# Nanobody substitutions against a phage integrase domain

A lone tryptophan, set in a loop beside a largely helical surface, marks this site on the N-terminal SAM-like domain of a Thiothrix phage integrase. Structures and binding effects alike were computed, and none was tested at the bench.

Target: MNIKSLLERSVPGAKSTLNAHLKRATQLAQAIHAHYPCKTPYQWQAKHLRWYLETQTSSLANATRYDYWRTCRAVADALGKWPDWEPHLRGDWNHHPTRGLGGRPPKLTNRQKKH

Starting nanobody: QVQLVESGGGLVQAGGSLRLSCAASGRGADNFAMGWFRQAQGKEREFVATILYVLELTYYTNSVKGRFTISRDDATNTVYLQMNSLKPEDTAIYYCAAVPFINFDEIEEESGYDYWGQGTQVTVSS

In silico complex, binder last:
């Protein structure tokens, strides 16, 4: 079963939503398979998706990182793995772009002092 | 260095079939996205088909859907284009193209691919 068929199982509805997930899944799968000895998504573990979110989306806008996390969820759902993988996929990327925003972020003075 | 070697072109009557081959060699070639473009005399080179090995996904230009099939042999790093129900308008030089990492938005664009073969002629007579 290819990635398109997998995503169709977990992303019902409009073809534009499926195509957006397919585009992101194509990018992340190529990166994972270039970095790890995995040949198909059936060989993936949570660490592969986490590696992508952590290292390959770090320069992207928060909304784009959130979209990649949503795609990771769709793939994991299709594989029947989301409950097991979800705790390992939490990070800076899995918050809706409007959640927690009230304009500019707070100053980071206390966090910089912790160094 | 990556090298692409095409074969399988030739002369065939309309309605006939041909199978093109493209063998890829070089470091990392087993993970490349690979595909075919074609150029008819007097026209721009156009996308035909691409296969993404890691996802087993295939993409075709509309005029070849249902007639052409792209496939891959992992053991030999070879991509095939099976061309059935050939028409005179399929007459072109067919080029193999490859890239280590294909941008989804550039799958149908020449700019999406880094490596190119020298081409093989396909001629379909009426």

Numbering is sequential along each chain, not by an antibody scheme. Each variant was built on, and compared with, the best design so far, the incumbent.

## 1. Aspartate 105 to glutamine

Asp105, in the nanobody's CDR3, formed a salt bridge with target Lys23. With glutamine there, predicted affinity decreased sharply. No reliable binding mode emerged, probably because a neutral amide cannot replace the charge pairing.

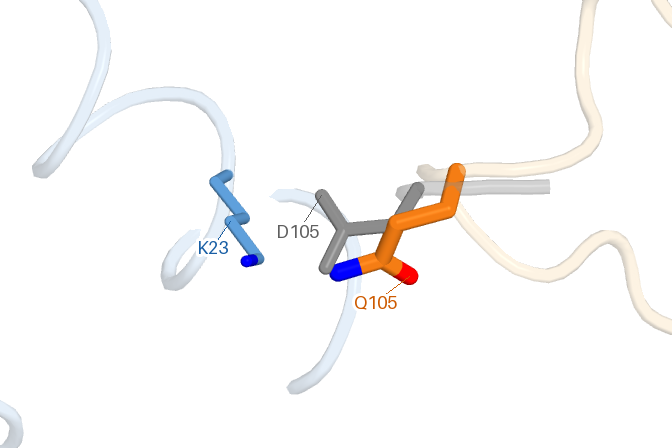
Aspartate 105 to glutamine beside Lys23, with the old side chain gray, the new one orange and target residues blue. Throughout, dashed lines are the polar contacts of just the one model drawn; the text goes by what most predictions agree on, which may be fewer bonds.

## 2. Leucine 55 to isoleucine

In CDR2, Leu55 rested against target Ile3, Thr26 and Ala29. The isoleucine variant was a better predicted binder and became the incumbent. Ile55 gave up Ala29, but in CDR1, Phe32 reached target Ala29 and Gln30, and Asp30 hydrogen-bonded to target His33. The gain may have come from this resettling.

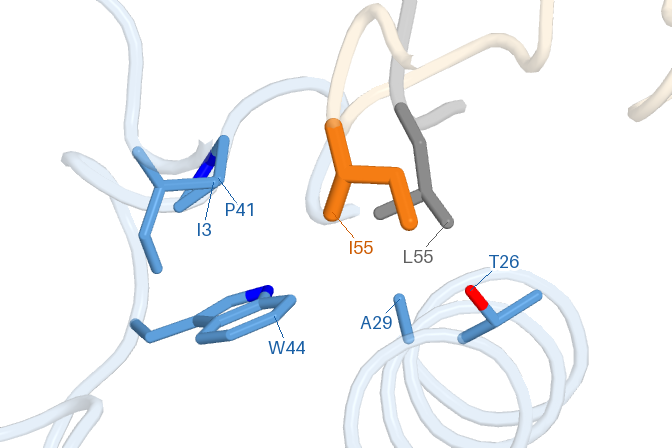
Leucine 55 to isoleucine among target Ile3, Thr26 and Ala29.

## 3. Phenylalanine 101 to glutamine

Phe101 of CDR3 lay against target Gln30. Glutamine made a far poorer predicted binder, with no dependable placement. The ring's broad surface presumably suited this spot better than a flexible amide.

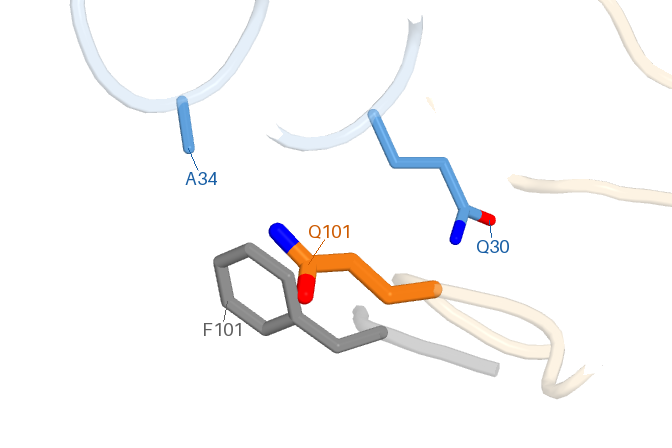
Phenylalanine 101 to glutamine near target Gln30 and Ala34.

## 4. Phenylalanine 32 to histidine

Phe32 covered target Ala29 and Gln30. Predicted affinity decreased with histidine. His32 found no stable contact, Asp30 lost its bond to target His33, and Val54 left target Thr40 and Pro41. In this background, the more polar ring apparently failed to hold CDR1 in place.

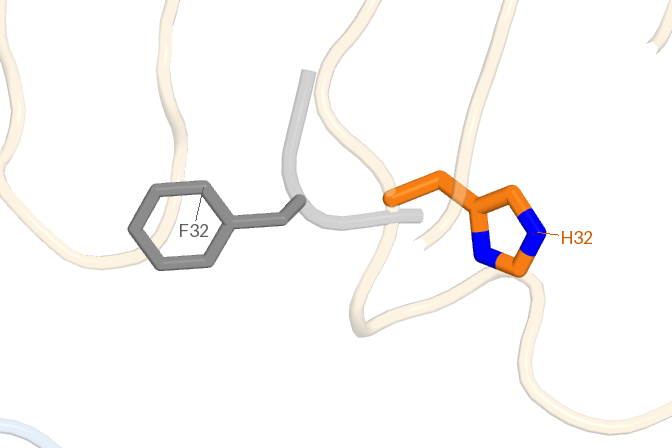
Phenylalanine 32 to histidine, with the old binder overlaid on the new pose and no target residue near enough to draw.

## 5. Isoleucine 55 to leucine, phenylalanine 101 to arginine, phenylalanine 104 to aspartate

Ile55 touched target Ile3 and Thr26, Phe101 touched Gln30, and Phe104 spanned target Leu22, Lys23 and Thr26. Together the substitutions greatly decreased predicted affinity. The complex could not be modeled convincingly. Trading two aromatic rings for charges was a plausible cause, though neither change was isolated.

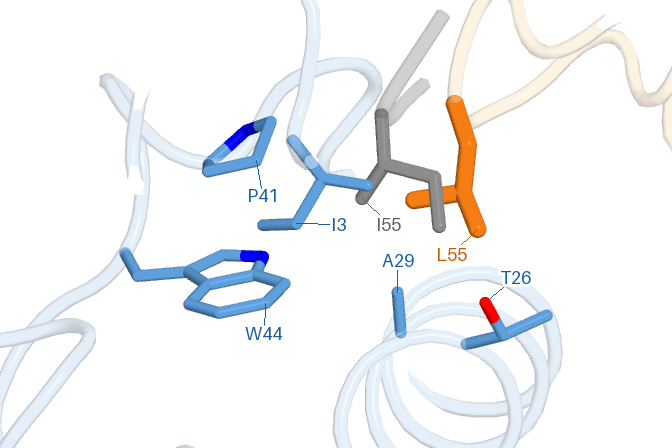
Isoleucine 55 to leucine near target Ile3, Thr26 and Ala29.

## 6. Phenylalanine 32 to methionine, leucine 57 to tyrosine, phenylalanine 104 to leucine

Phe32 met target Ala29 and Gln30, Leu57 met Lys4 and Leu22, and Phe104 met Leu22, Lys23 and Thr26. The result was a much poorer predicted binder. Leu104 kept its partners and Tyr57 added target Ile3, but the pose shifted, Met32 disengaged and Asp30 lost its hydrogen bond. Weaker CDR1 anchoring may have contributed.

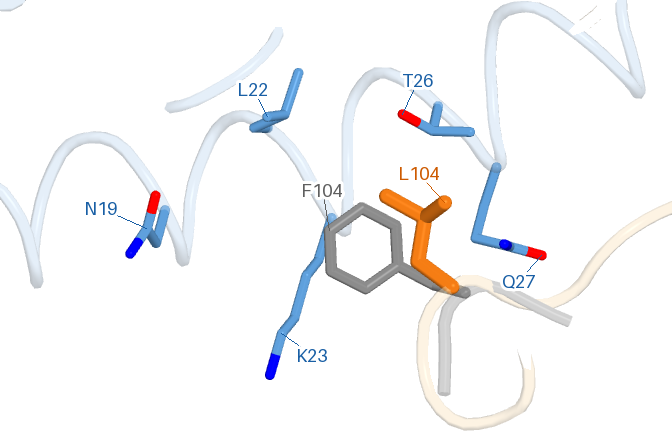
Phenylalanine 104 to leucine beside target Leu22, Lys23 and Thr26.

## 7. Phenylalanine 101 to asparagine

The ring resting on target Gln30 was replaced by a short amide. Predicted affinity decreased steeply. As with glutamine, no credible pose remained, again suggesting that an amide offered too little packing surface.

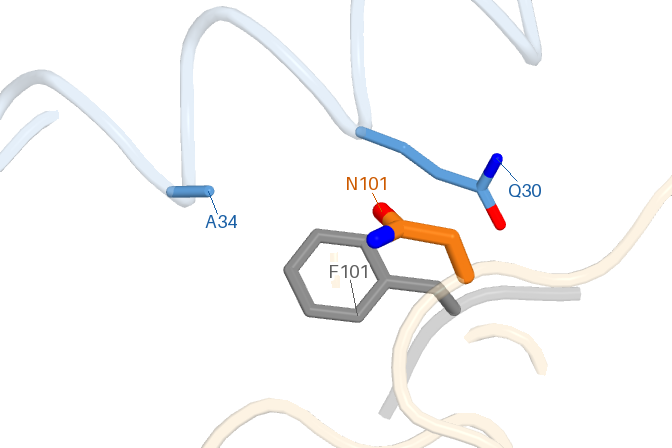
Phenylalanine 101 to asparagine near target Gln30 and Ala34.

## 8. Isoleucine 102 to leucine

Ile102 hydrogen-bonded through its backbone to target Gln30. Its isomer gave a poorer predicted binder. That bond survived and Leu52 gained contact with Gln30, but Asp30 and Phe32 lost their hold on the target. Side-chain branching may therefore have influenced how the loops sat together.

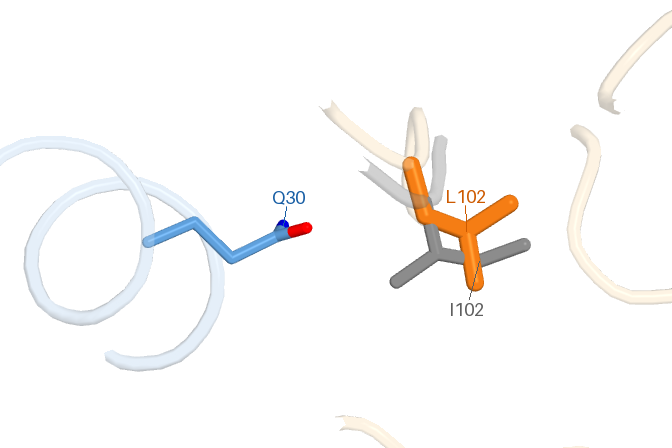
Isoleucine 102 to leucine beside target Gln30.

## 9. Isoleucine 55 to leucine, phenylalanine 101 to arginine, isoleucine 102 to valine

Ile55 contacted target Ile3 and Thr26, while Phe101 and the Ile102 backbone engaged Gln30. This combination decreased predicted affinity. Leu55 added target Ala25, Arg101 lay along Gln30 and Ala31, and Val102 kept the backbone bond. Arginine could thus be accommodated, but the Asp30 and Phe32 contacts vanished, perhaps outweighing the gains.

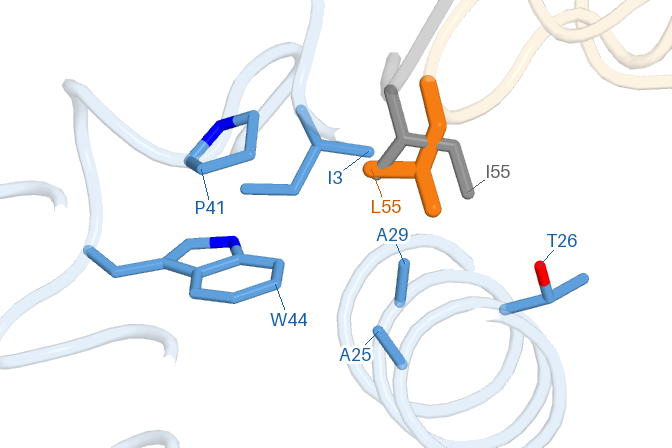
Isoleucine 55 to leucine among target Ile3, Ala25 and Thr26.

## 10. Phenylalanine 104 to tyrosine

Phe104 lay across target Leu22, Lys23 and Thr26. Adding a hydroxyl increased predicted affinity, and this variant took over as incumbent. Tyr104 retained that packing and hydrogen-bonded to target Asn19, while Ile55 reached Ala29 and Leu57 reached Ile3. Tyrosine seemed to suit a greasy patch with a polar rim.

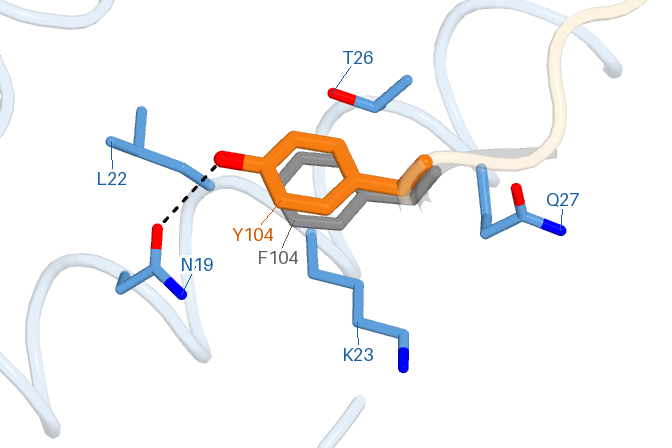
Phenylalanine 104 to tyrosine near target Asn19, Leu22, Lys23 and Thr26.

## 11. Phenylalanine 32 to histidine, isoleucine 55 to leucine, proline 100 to valine

Phe32 sat on target Ala29 and Gln30, Ile55 on Ile3, Thr26 and Ala29, and Pro100 only grazed Gln30. A better predicted binder resulted, and all three substitutions were carried forward. His32 now lay against target Gln30 and His33, hydrogen-bonding to the latter. Leu55 contacted Ile3, Ala25 and Ala29, while Val100 remained peripheral.

Histidine alone had lowered predicted affinity in variant 4, so context evidently mattered. Removing proline may have let the loops adjust, but no single substitution could be credited.

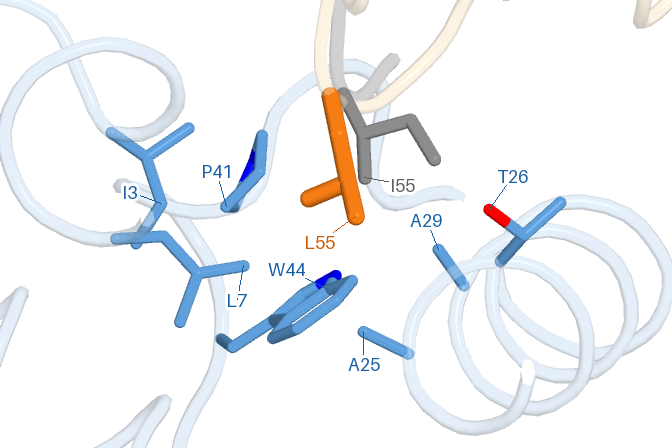
Isoleucine 55 to leucine among target Ile3, Ala25 and Ala29.

## 12. Leucine 55 to glycine

Leu55 nestled among target Ile3, Ala25 and Ala29. Without its side chain, the nanobody was a far poorer predicted binder. It found no well-defined pose, probably because this hydrophobic patch was left uncovered.

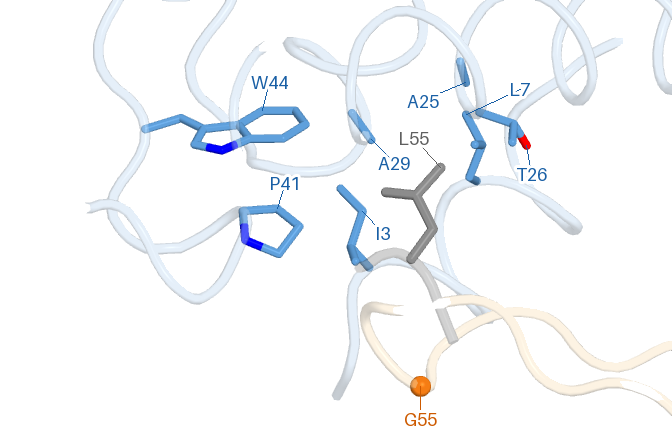
Leucine 55 to glycine, overlaid on the earlier pose, near target Ile3, Ala25 and Ala29.

## 13. Tyrosine 104 to asparagine

Tyr104 bonded to target Asn19 and covered Leu22, Lys23 and Thr26. A large decrease in predicted affinity followed the substitution. Placement became uncertain, suggesting that hydrogen-bonding capacity was little use without the ring's reach and bulk.

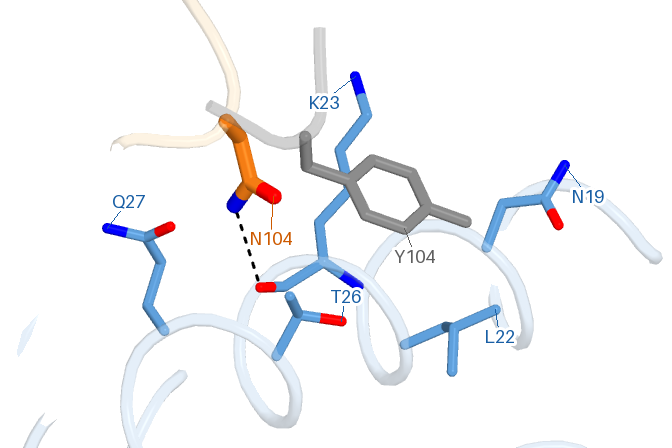
Tyrosine 104 to asparagine near target Asn19, Leu22, Lys23 and Thr26.

## 14. Glutamate 56 to aspartate, phenylalanine 101 to proline, tyrosine 104 to phenylalanine

Glu56 brushed target Asn2 and Lys4, Phe101 contacted Gln30 and Ala34, and Tyr104 bonded to Asn19 from its usual patch. The variant was a poorer predicted binder. Asp56 and Pro101 made only glancing contact, Phe104 lacked the hydrogen bond, and Asp30 and His32 parted from target His33. Any of these losses could have contributed.

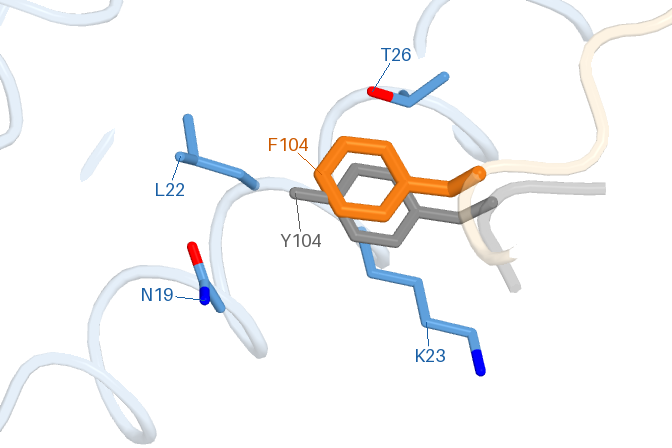
Tyrosine 104 to phenylalanine near target Asn19, Leu22, Lys23 and Thr26.

## 15. Threonine 58 to serine, tyrosine 104 to phenylalanine, aspartate 105 to threonine

Thr58 skimmed target Lys4, Tyr104 bonded to Asn19, and Asp105 paired with Lys23. Predicted affinity decreased heavily. Ser58 had no lasting contact, Phe104 kept only its packing, and Thr105 scarcely reached Lys23. The missing salt bridge was a likely contributor, consistent with variant 1.

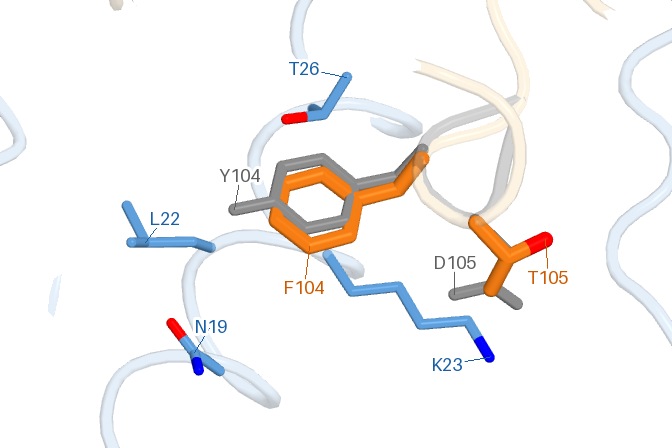
Tyrosine 104 to phenylalanine and aspartate 105 to threonine near target Asn19 and Lys23, with the old binder overlaid on the new pose.

## 16. Isoleucine 102 to phenylalanine

Ile102 still held target Gln30 through its backbone. Phenylalanine yielded a poorer predicted binder. It kept the bond and added packing against Thr26 and Gln30, but the pose moved, separating Val54 from target Pro41 and Leu57 from Leu22. The larger ring may have displaced better contacts.

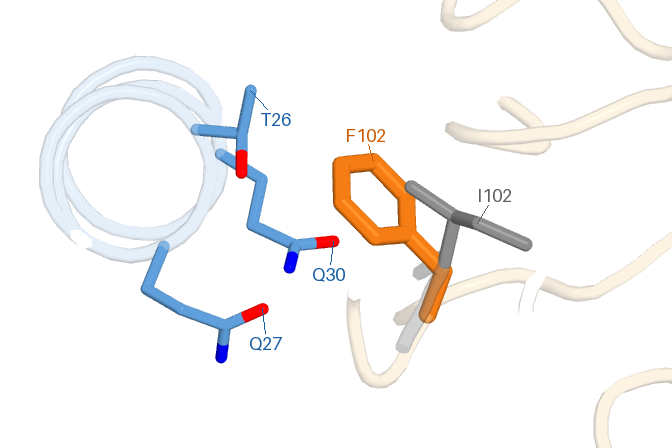
Isoleucine 102 to phenylalanine near target Thr26, Gln27 and Gln30.

## What the predictions favor

Variant 11 was the best overall, a far better predicted binder than the start, with a confidently modeled interface. It carried His32, Val100 and Tyr104, with position 55 back to leucine.

Final nanobody: QVQLVESGGGLVQAGGSLRLSCAASGRGADNHAMGWFRQAQGKEREFVATILYVLELTYYTNSVKGRFTISRDDATNTVYLQMNSLKPEDTAIYYCAAVVFINYDEIEEESGYDYWGQGTQVTVSS

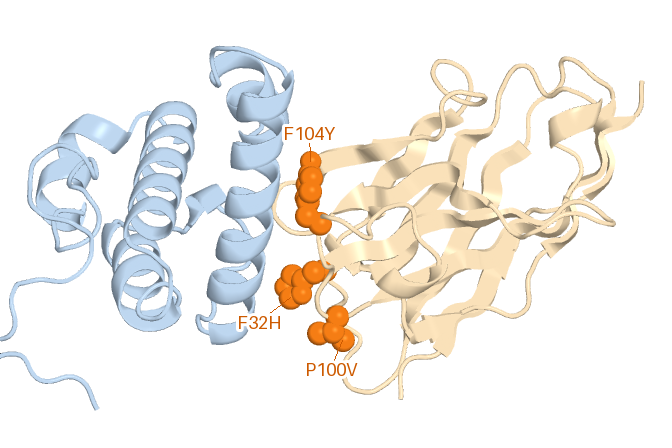
The final complex, with the target pale blue, the binder pale orange and side chains differing from the start as orange spheres.

The predictions favored a branched hydrophobic residue at binder position 55, against target Ile3 and Ala29, flanked by Val54 and Leu57. In CDR3 they favored phenylalanine at 101 over target Gln30, isoleucine at 102 with its backbone bonded to that glutamine, tyrosine at 104 reaching target Asn19, and aspartate at 105 opposite target Lys23. CDR1 contact with target His33 accompanied the better designs, though histidine at 32 was favored only alongside other substitutions.

The changes to avoid were removing the side chain at 55, putting small polar residues at 101 or 104, neutralizing 105, and reshaping 102, even when that added local contacts.